Residue substitutions in a minibinder against an OmpA-like domain

The target is an OmpA-like domain-containing protein from unclassified Elusimicrobiota, and the binder is a 70-residue minibinder. Domains of this family typically anchor bacterial outer-membrane proteins to the cell wall.

Target sequence: MRTTLLLSAGLLLAGISPLRAKPLDITRDQEEEKSAELEQAEEEFQELQRKIERKEIPPIEFEFNKAVLKPQSKVALEMVADLMFRHTDLKLMVFGHTCDVGSDEYNLWLSQKRAQAVKSYLVQLGVMGEYIKAKGFGKRKPIAPNDCEENRKKNRRVEFIPTKRWWESVF
Starting binder sequence: QEPFSEELALLVIARAEEKLVEQLPPGLNATEEEVDEFQGSMSMAEIDELYAEARAEVLAELAAGGDDAQ

Co-folded model of the target and the binder:
Amino acid sequence: MRTTLLLSAGLLLAGISPLRAKPLDITRDQEEEKSAELEQAEEEFQELQRKIERKEIPPIEFEFNKAVLKPQSKVALEMVADLMFRHTDLKLMVFGHTCDVGSDEYNLWLSQKRAQAVKSYLVQLGVMGEYIKAKGFGKRKPIAPNDCEENRKKNRRVEFIPTKRWWESVF
Amino acid sequence: QEPFSEELALLVIARAEEKLVEQLPPGLNATEEEVDEFQGSMSMAEIDELYAEARAEVLAELAAGGDDAQ
């Protein structure tokens, strides 16, 4: 049997200590809560990526040498939009990347246009544009050696990075 | 082996766009989207030549511009 006691008045006598007024740490508690939300969002975006790698959903792809999304890319982008709707206090960085075929300048242009096309589609799905920034990196940020087609395909990618504030080193 | 400069790269991209506009029929309105679509229809060899030419022009202009401060 559970007994509920209403003796909250007695707790006020135990320590009228200014040190108990840790409302000075309210900002830390809010930052910790926001960090936990960011960590959860990061894990959700990672799970989306794992579903693509496991071929459970189609990858985000573009027409050859264009920034036109292939229709199957819409499945993953709808899931990205849903994540943004569940995390309304977060912003999204969209990073475009290429392999090493072509000049630095062409690949910077292409990757920027592709990242912008992804942003435009997310806005069409209802994500607020001020919550998304798109940046192309061209071929400068490889995640695999560009030594075979399998590895070049890994480098041809779009990254989704949830954040509380824009990365100043990028924007 | 020159270090990458985003500022230089953006100048080269802008020059490449100007060169693409010059290739369009004179009577067409060349919106940014139309120029981008035209670039996407080019072969990789044509794209490589376009950007090589644009880069050379930008570098030549920067070398000459040091004397012509207006």

Every structure here is modelled, and every verdict on binding derives from scores computed on those models, not from measurement.

The binding site on the target centres on a helix that carries Asp104, Glu105, Tyr106, Leu108, Trp109 and Lys113, with Lys135 on a strand and Arg140 in a loop nearby. The starting binder covers it with three helices and the loop before them. From that loop, Phe4 rests against target Asp104 and Arg140. On helix 1, Val12 and Ile13 lie against Glu105, and Ile13 also reaches Leu108 and Trp109, while Glu6 forms a salt bridge with Lys135. On helix 2, Glu32 and Asp36 pair with Lys113, and Asp36 and Gln39 contact Trp109. On helix 3, Met44, Ile47 and Tyr51 cover Tyr106, Tyr51 also touches Glu105, and Arg55 forms a salt bridge with Glu105. Each step below is compared with the current lead, which at first is the starting design.

Step 1. The substitution is Y51K, on binder helix 3. Engagement of the target by the Y51K variant is predicted to wane sharply, and the starting design stays the current lead. Tyr51 lies against target Glu105 and Tyr106. With lysine the model settles on no reliable placement, so no new contacts can be read. A likely factor is the loss of the aromatic ring, which a flexible charged chain does not replace.

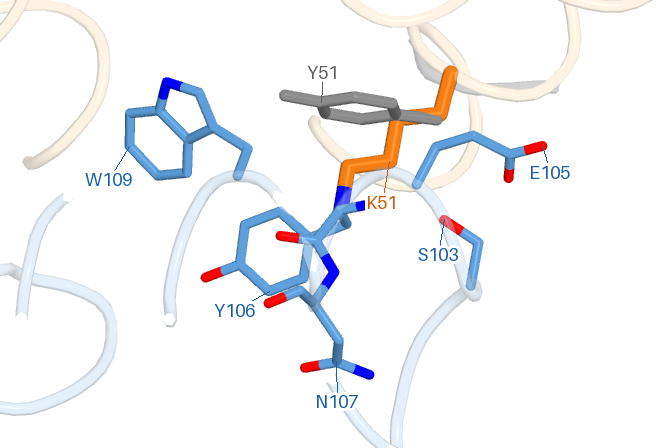
Close-up of Y51K laid onto the earlier design's pose, with the old side chain in gray, the new one in orange and target residues Ser103, Glu105, Tyr106, Asn107 and Trp109 in blue. Throughout, dashed lines are the polar contacts of just the one model drawn; only those that persist from model to model count as bonds in the text.

Step 2. The substitution is D48Y, also on helix 3. Here D48Y is predicted to lower binding by a large margin, so the lead does not change. Asp48 has only marginal contact with target Gly102 and Ser103, and the tyrosine variant yields no dependable pose. The bulk of the ring may be hard to fit beside this loop, though the model shows no contacts that would confirm it.

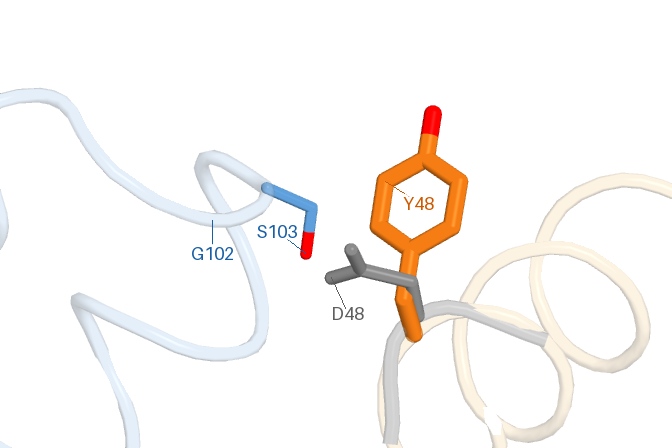
Close-up of D48Y laid onto the earlier design's pose, with target residues Gly102 and Ser103.

Step 3. The substitution is Y51I, back at the position of step 1. Should Y51I be adopted, the target is expected to be held much more weakly, and the starting design is kept. Ile51 still touches Glu105 but exchanges Tyr106 for Trp109. Around it, Glu17 gains a hydrogen bond to Trp109 and a salt bridge with Lys113, and Ile47 reaches Trp109. In return, Ile13 leaves Glu105, Glu32 loses its salt bridge with Lys113, and Asp36 leaves Trp109. The new contacts seem not to compensate for the lost tyrosine, whose ring isoleucine cannot supply.

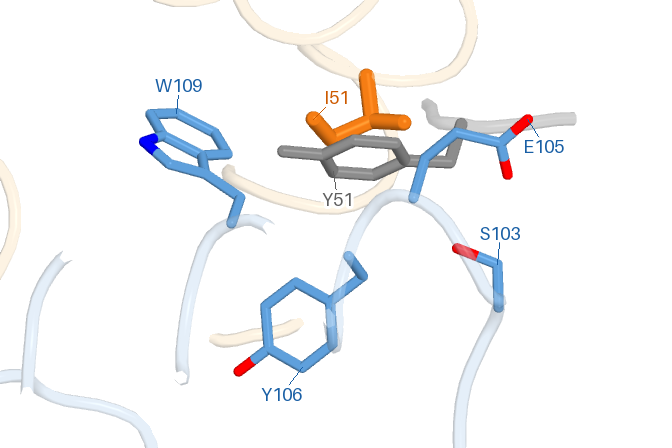
Close-up of Y51I with target residues Ser103, Glu105, Tyr106 and Trp109.

Step 4. The substitution is V12L, on helix 1. Upon V12L, the complex with the target is predicted to form far less readily, and the lead stands. Val12 sits against target Glu105. Leucine is equally greasy and only slightly larger, yet the variant has no trustworthy modelled pose. Limited room at this position is a possible reason, but the contacts cannot show it.

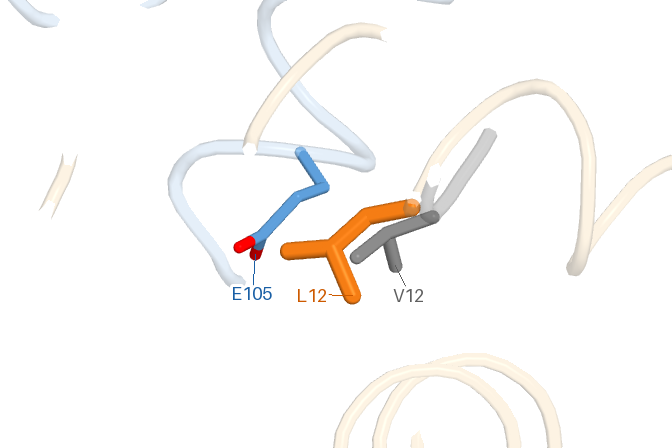
Close-up of V12L laid onto the earlier design's pose, with target residue Glu105.

Step 5. The substitution is Y51H, a third replacement for Tyr51. The Y51H variant is predicted to bind much less strongly, and the lead is again retained. Histidine keeps an aromatic ring, but a smaller and more polar one, and the model is unsure where the binder sits. The contacts of Tyr51 with Glu105 and Tyr106 therefore cannot be assumed to survive. Aromaticity alone appears insufficient here; the size of tyrosine may matter as well.

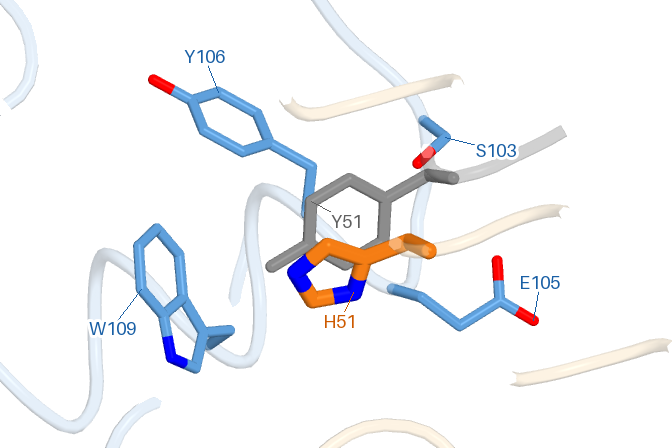
Close-up of Y51H with target residues Ser103, Glu105, Tyr106 and Trp109.

Step 6. The substitution is E6Q, near the start of helix 1. Engagement of the target by the E6Q variant is predicted to wane, and the starting design remains the lead. Glu6 forms a salt bridge with target Lys135, whereas Gln6 keeps only a marginal contact with it. The simplest inference is charge: glutamine is similar in size but neutral, so it cannot pair ionically with the lysine.

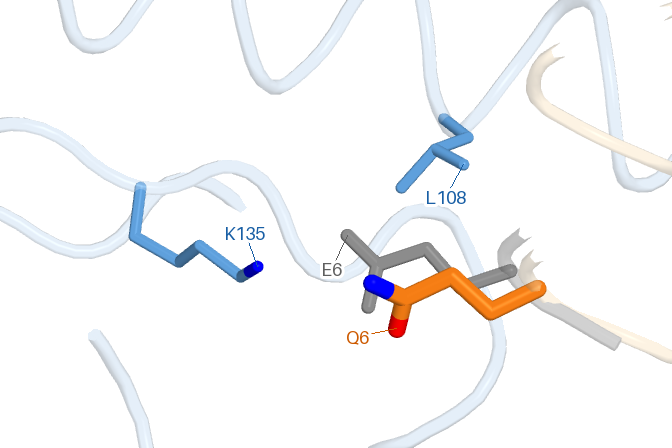
Close-up of E6Q with target residues Leu108 and Lys135.

Step 7. The substitution is M44K, on helix 3. Here M44K is predicted to lower binding greatly, and it is not carried forward. Met44 rests on target Tyr106. Lys44 leaves that ring and makes only slight contact with Asn65, Val101 and Gly102. A charged side chain is probably a poor substitute for a greasy one against this aromatic surface.

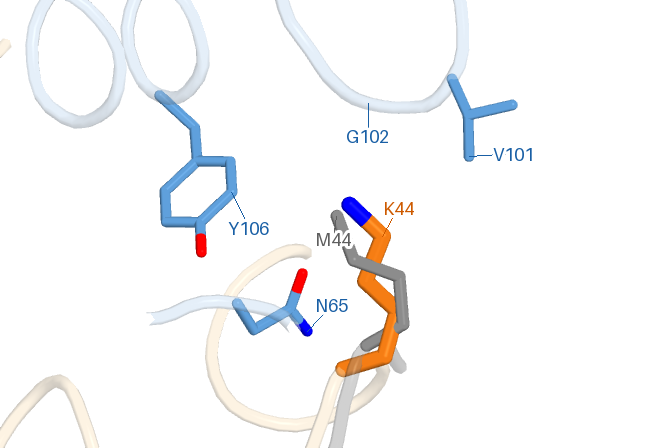
Close-up of M44K with target residues Asn65, Val101, Gly102 and Tyr106.

Step 8. The substitution is M44F, at the same position. Should M44F be adopted, the target is expected to be held more weakly, though the loss is less severe than with lysine. The lead is unchanged. Phe44 lies against Val101 instead of Tyr106. Hydrophobic character is preserved, so the bulkier, more rigid ring may be what shifts the contact away from the tyrosine.

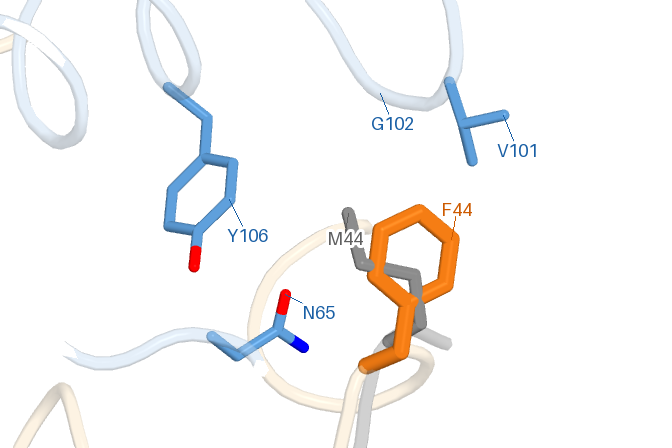
Close-up of M44F with target residues Asn65, Val101, Gly102 and Tyr106.

Step 9. The substitution is M42L, in the loop before helix 3. Upon M42L, the complex with the target is predicted to form more readily, and the starting design carrying M42L becomes the current lead. Both Met42 and Leu42 only graze target Asn65, so the contacts do not account for the gain.

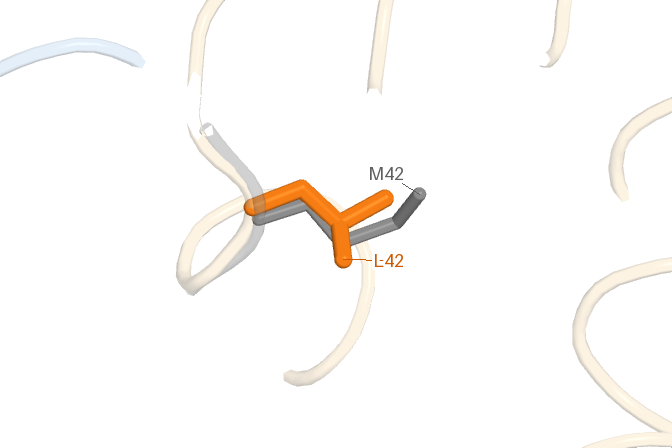
Close-up of M42L, where no target residue is close enough to be drawn.

Step 10. The substitution is F4Y, in the loop ahead of helix 1, made on the M42L lead. The F4Y variant is predicted to bind much less strongly, and the M42L design is kept. Phe4 rests against target Asp104 and Arg140, while Tyr4 has no lasting contact with the target. The two side chains differ only by a hydroxyl group, so its added polarity may disfavor the original placement.

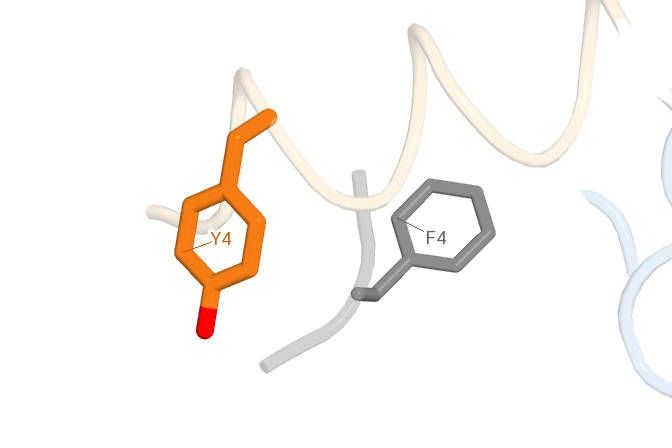
Close-up of F4Y with the old binder laid onto the new pose, where no target residue is close enough to be drawn.

Step 11. The substitution is D36E, on helix 2. Engagement of the target by the D36E variant is predicted to wane, leaving the lead as it was. Glu36 keeps everything listed for Asp36: contact with Trp109 and Lys113, and the salt bridge with Lys113. The contacts thus do not explain the loss. The charge is the same, so the extra length of glutamate is the only evident difference.

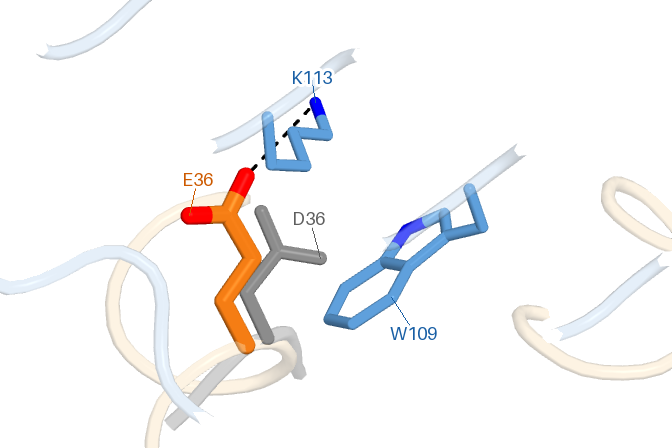
Close-up of D36E with target residues Trp109 and Lys113.

Step 12. The substitution is F4Q, returning to the position of step 10. Here F4Q is predicted to lower binding, less severely than F4Y, and the M42L design remains in place. Gln4, like Tyr4, loses the contact with Asp104 and Arg140 and finds no stable replacement. Both variants are more polar than phenylalanine, which fits the loss of contact but not the difference in its size.

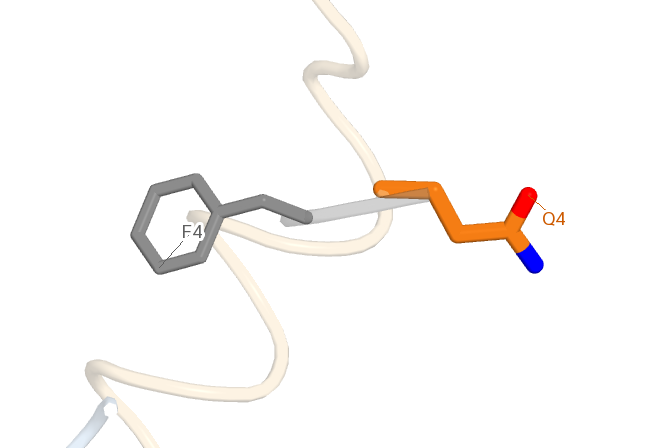
Close-up of F4Q with the old binder laid onto the new pose, where no target residue is close enough to be drawn.

Step 13. The substitution is Q39F, on helix 2. Should Q39F be adopted, the target is expected to be held far more weakly, and the lead does not move. Gln39 contacts Trp109; Phe39 contacts both Trp109 and Tyr106, but Asp36 loses its own contact with Trp109. More aromatic contact does not help here, perhaps because the larger ring disturbs its neighbor.

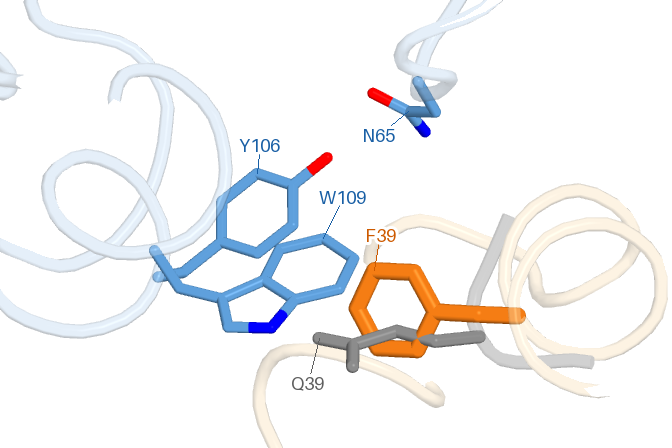
Close-up of Q39F with target residues Asn65, Tyr106 and Trp109.

Step 14. The substitution is Y51N, the fourth replacement at this position. Upon Y51N, the complex with the target is predicted to form far less readily, and the M42L design is retained. Asparagine is small and polar, and the model gives no firm placement for the variant. Losing the large ring that covers Glu105 and Tyr106 is the likely cause.

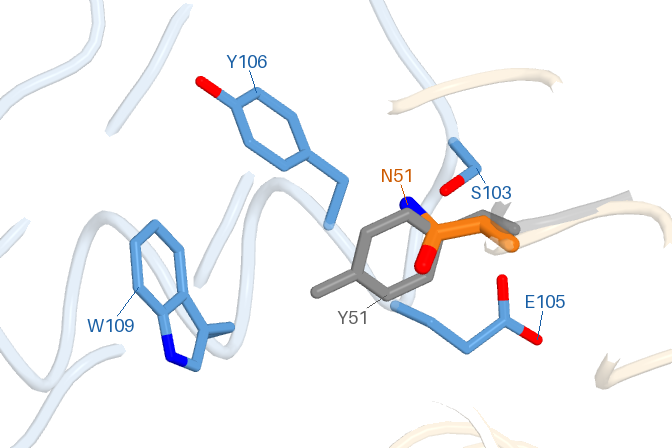
Close-up of Y51N laid onto the earlier design's pose, with target residues Ser103, Glu105, Tyr106 and Trp109.

Step 15. The substitution is I47F, on helix 3. The I47F variant is predicted to bind less strongly, so the lead holds. Phe47 contacts Glu105 and Trp109 in addition to Tyr106, and the whole pose shifts. Leu10 gains Leu108, Glu17 gains a salt bridge with Lys113, and Gln39 gains a hydrogen bond to Lys113. Val12 and Ile13 both leave Glu105, and Glu32 loses its salt bridge with Lys113. The ring's extra size may force this rearrangement, whose gains do not appear to cover its costs.

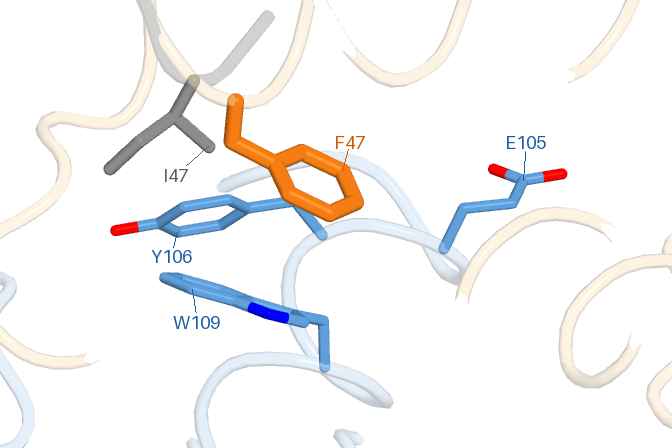
Close-up of I47F with the old binder laid onto the new pose, and target residues Glu105, Tyr106 and Trp109.

Step 16. The substitution is E17R, on helix 1. Engagement of the target by the E17R variant is predicted to intensify, and the design with M42L + E17R becomes the current lead. Glu17 has only slight contact with target Trp109, whereas Arg17 lies firmly against it. A long, positively charged side chain can interact favorably with an aromatic ring, which plausibly accounts for the gain.

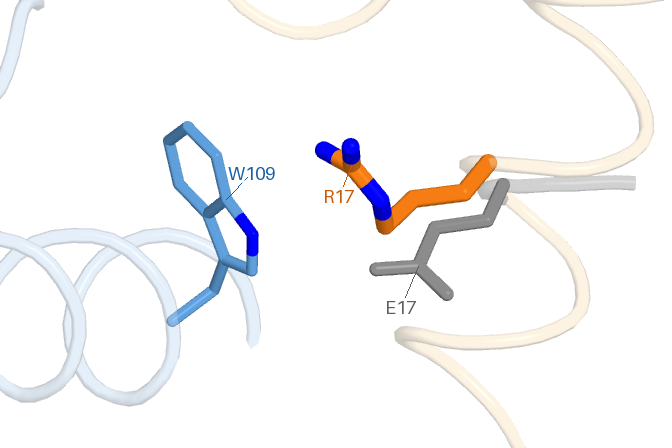
Close-up of E17R with target residue Trp109.

Step 17. The substitution is D67I, in the loop near the binder's C-terminus. Here D67I is predicted to keep binding about steady, and without a gain it is not carried forward. Neither Asp67 nor Ile67 has lasting contact with the target, which is consistent with the small effect.

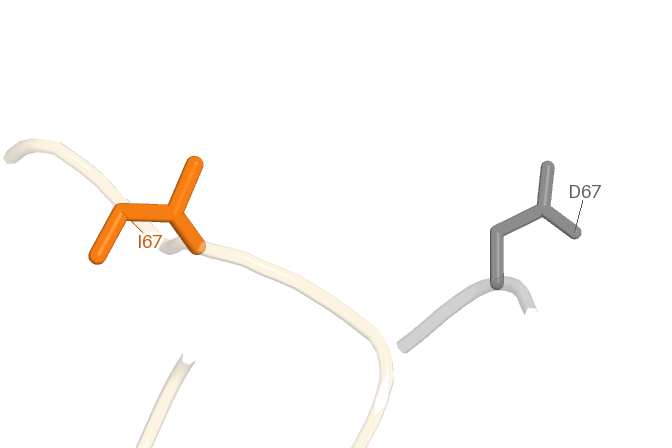
Close-up of D67I with the old binder laid onto the new pose, where no target residue is close enough to be drawn.

Step 18. The substitution is D48Y, the change of step 2, now made on the M42L + E17R lead. Should D48Y be adopted, the target is expected to be held far more weakly, and that lead stands. Asp48 has slight contact with Gly102 and Ser103; Tyr48 has no stable contact, and Met44 also loses Tyr106. The large ring again seems poorly suited to this position.

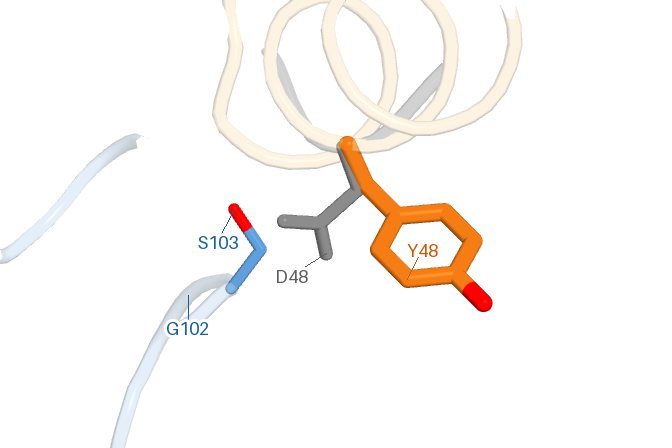
Close-up of D48Y with target residues Gly102 and Ser103.

The best design overall is the starting binder with M42L + E17R, which is predicted to bind far more strongly than the start.

Final binder sequence: QEPFSEELALLVIARAREKLVEQLPPGLNATEEEVDEFQGSLSMAEIDELYAEARAEVLAELAAGGDDAQ

Its modelled interface is confident and keeps the starting framework. Besides Arg17 on Trp109, it shows a salt bridge from Glu37 to target Lys66, and added contacts from Gln39 to Tyr106, Met44 to Val101 and Ile47 to Asn65. How much either substitution contributes to these additions is not resolved.

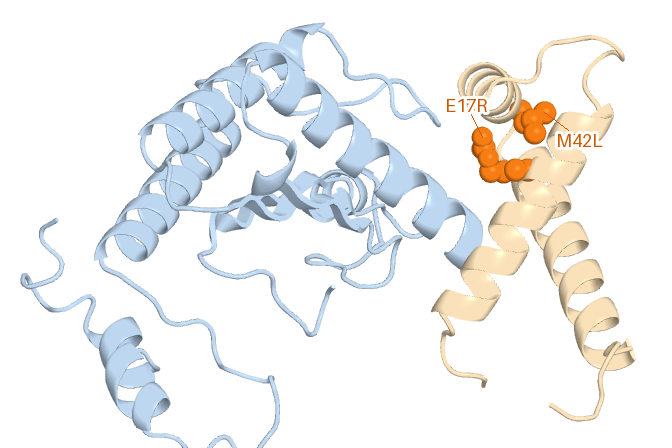
The whole final complex, with the target in pale blue, the binder in pale orange and the side chains that differ from the start as orange spheres.

What this target wants from a binder

The predictions favor a binder that covers the helix bearing Glu105, Tyr106 and Trp109 with closely fitted side chains. Position 51 calls for tyrosine: lysine, isoleucine, histidine and asparagine are all predicted to cost a great deal. Position 44 favors flexible, hydrophobic methionine over phenylalanine, and over lysine still more. Position 4 favors phenylalanine, since both polar replacements lose the contact with Asp104 and Arg140.

Fit matters as much as character. Valine at 12, isoleucine at 47 and glutamine at 39 are each preferred to the one larger side chain tried there, even where the larger one gains contacts. Position 48 tolerates aspartate but not tyrosine, in either background.

Charge should match the target's lysines. Glutamate at 6 suits Lys135 better than neutral glutamine, and aspartate at 36 suits Lys113 better than the longer glutamate, for reasons the contacts leave open. Arginine at 17 is favored beside Trp109. Leucine at 42 is also predicted to help, without a visible cause. Ile13, Glu32 and Arg55 contact the target in both the starting and final models, but no substitution tests them.

The predictions therefore advise against removing the ring at 51, adding polarity at 4 or charge at 44, and enlarging side chains that already fit. The one change tried well away from the interface, at 67, is predicted to matter little.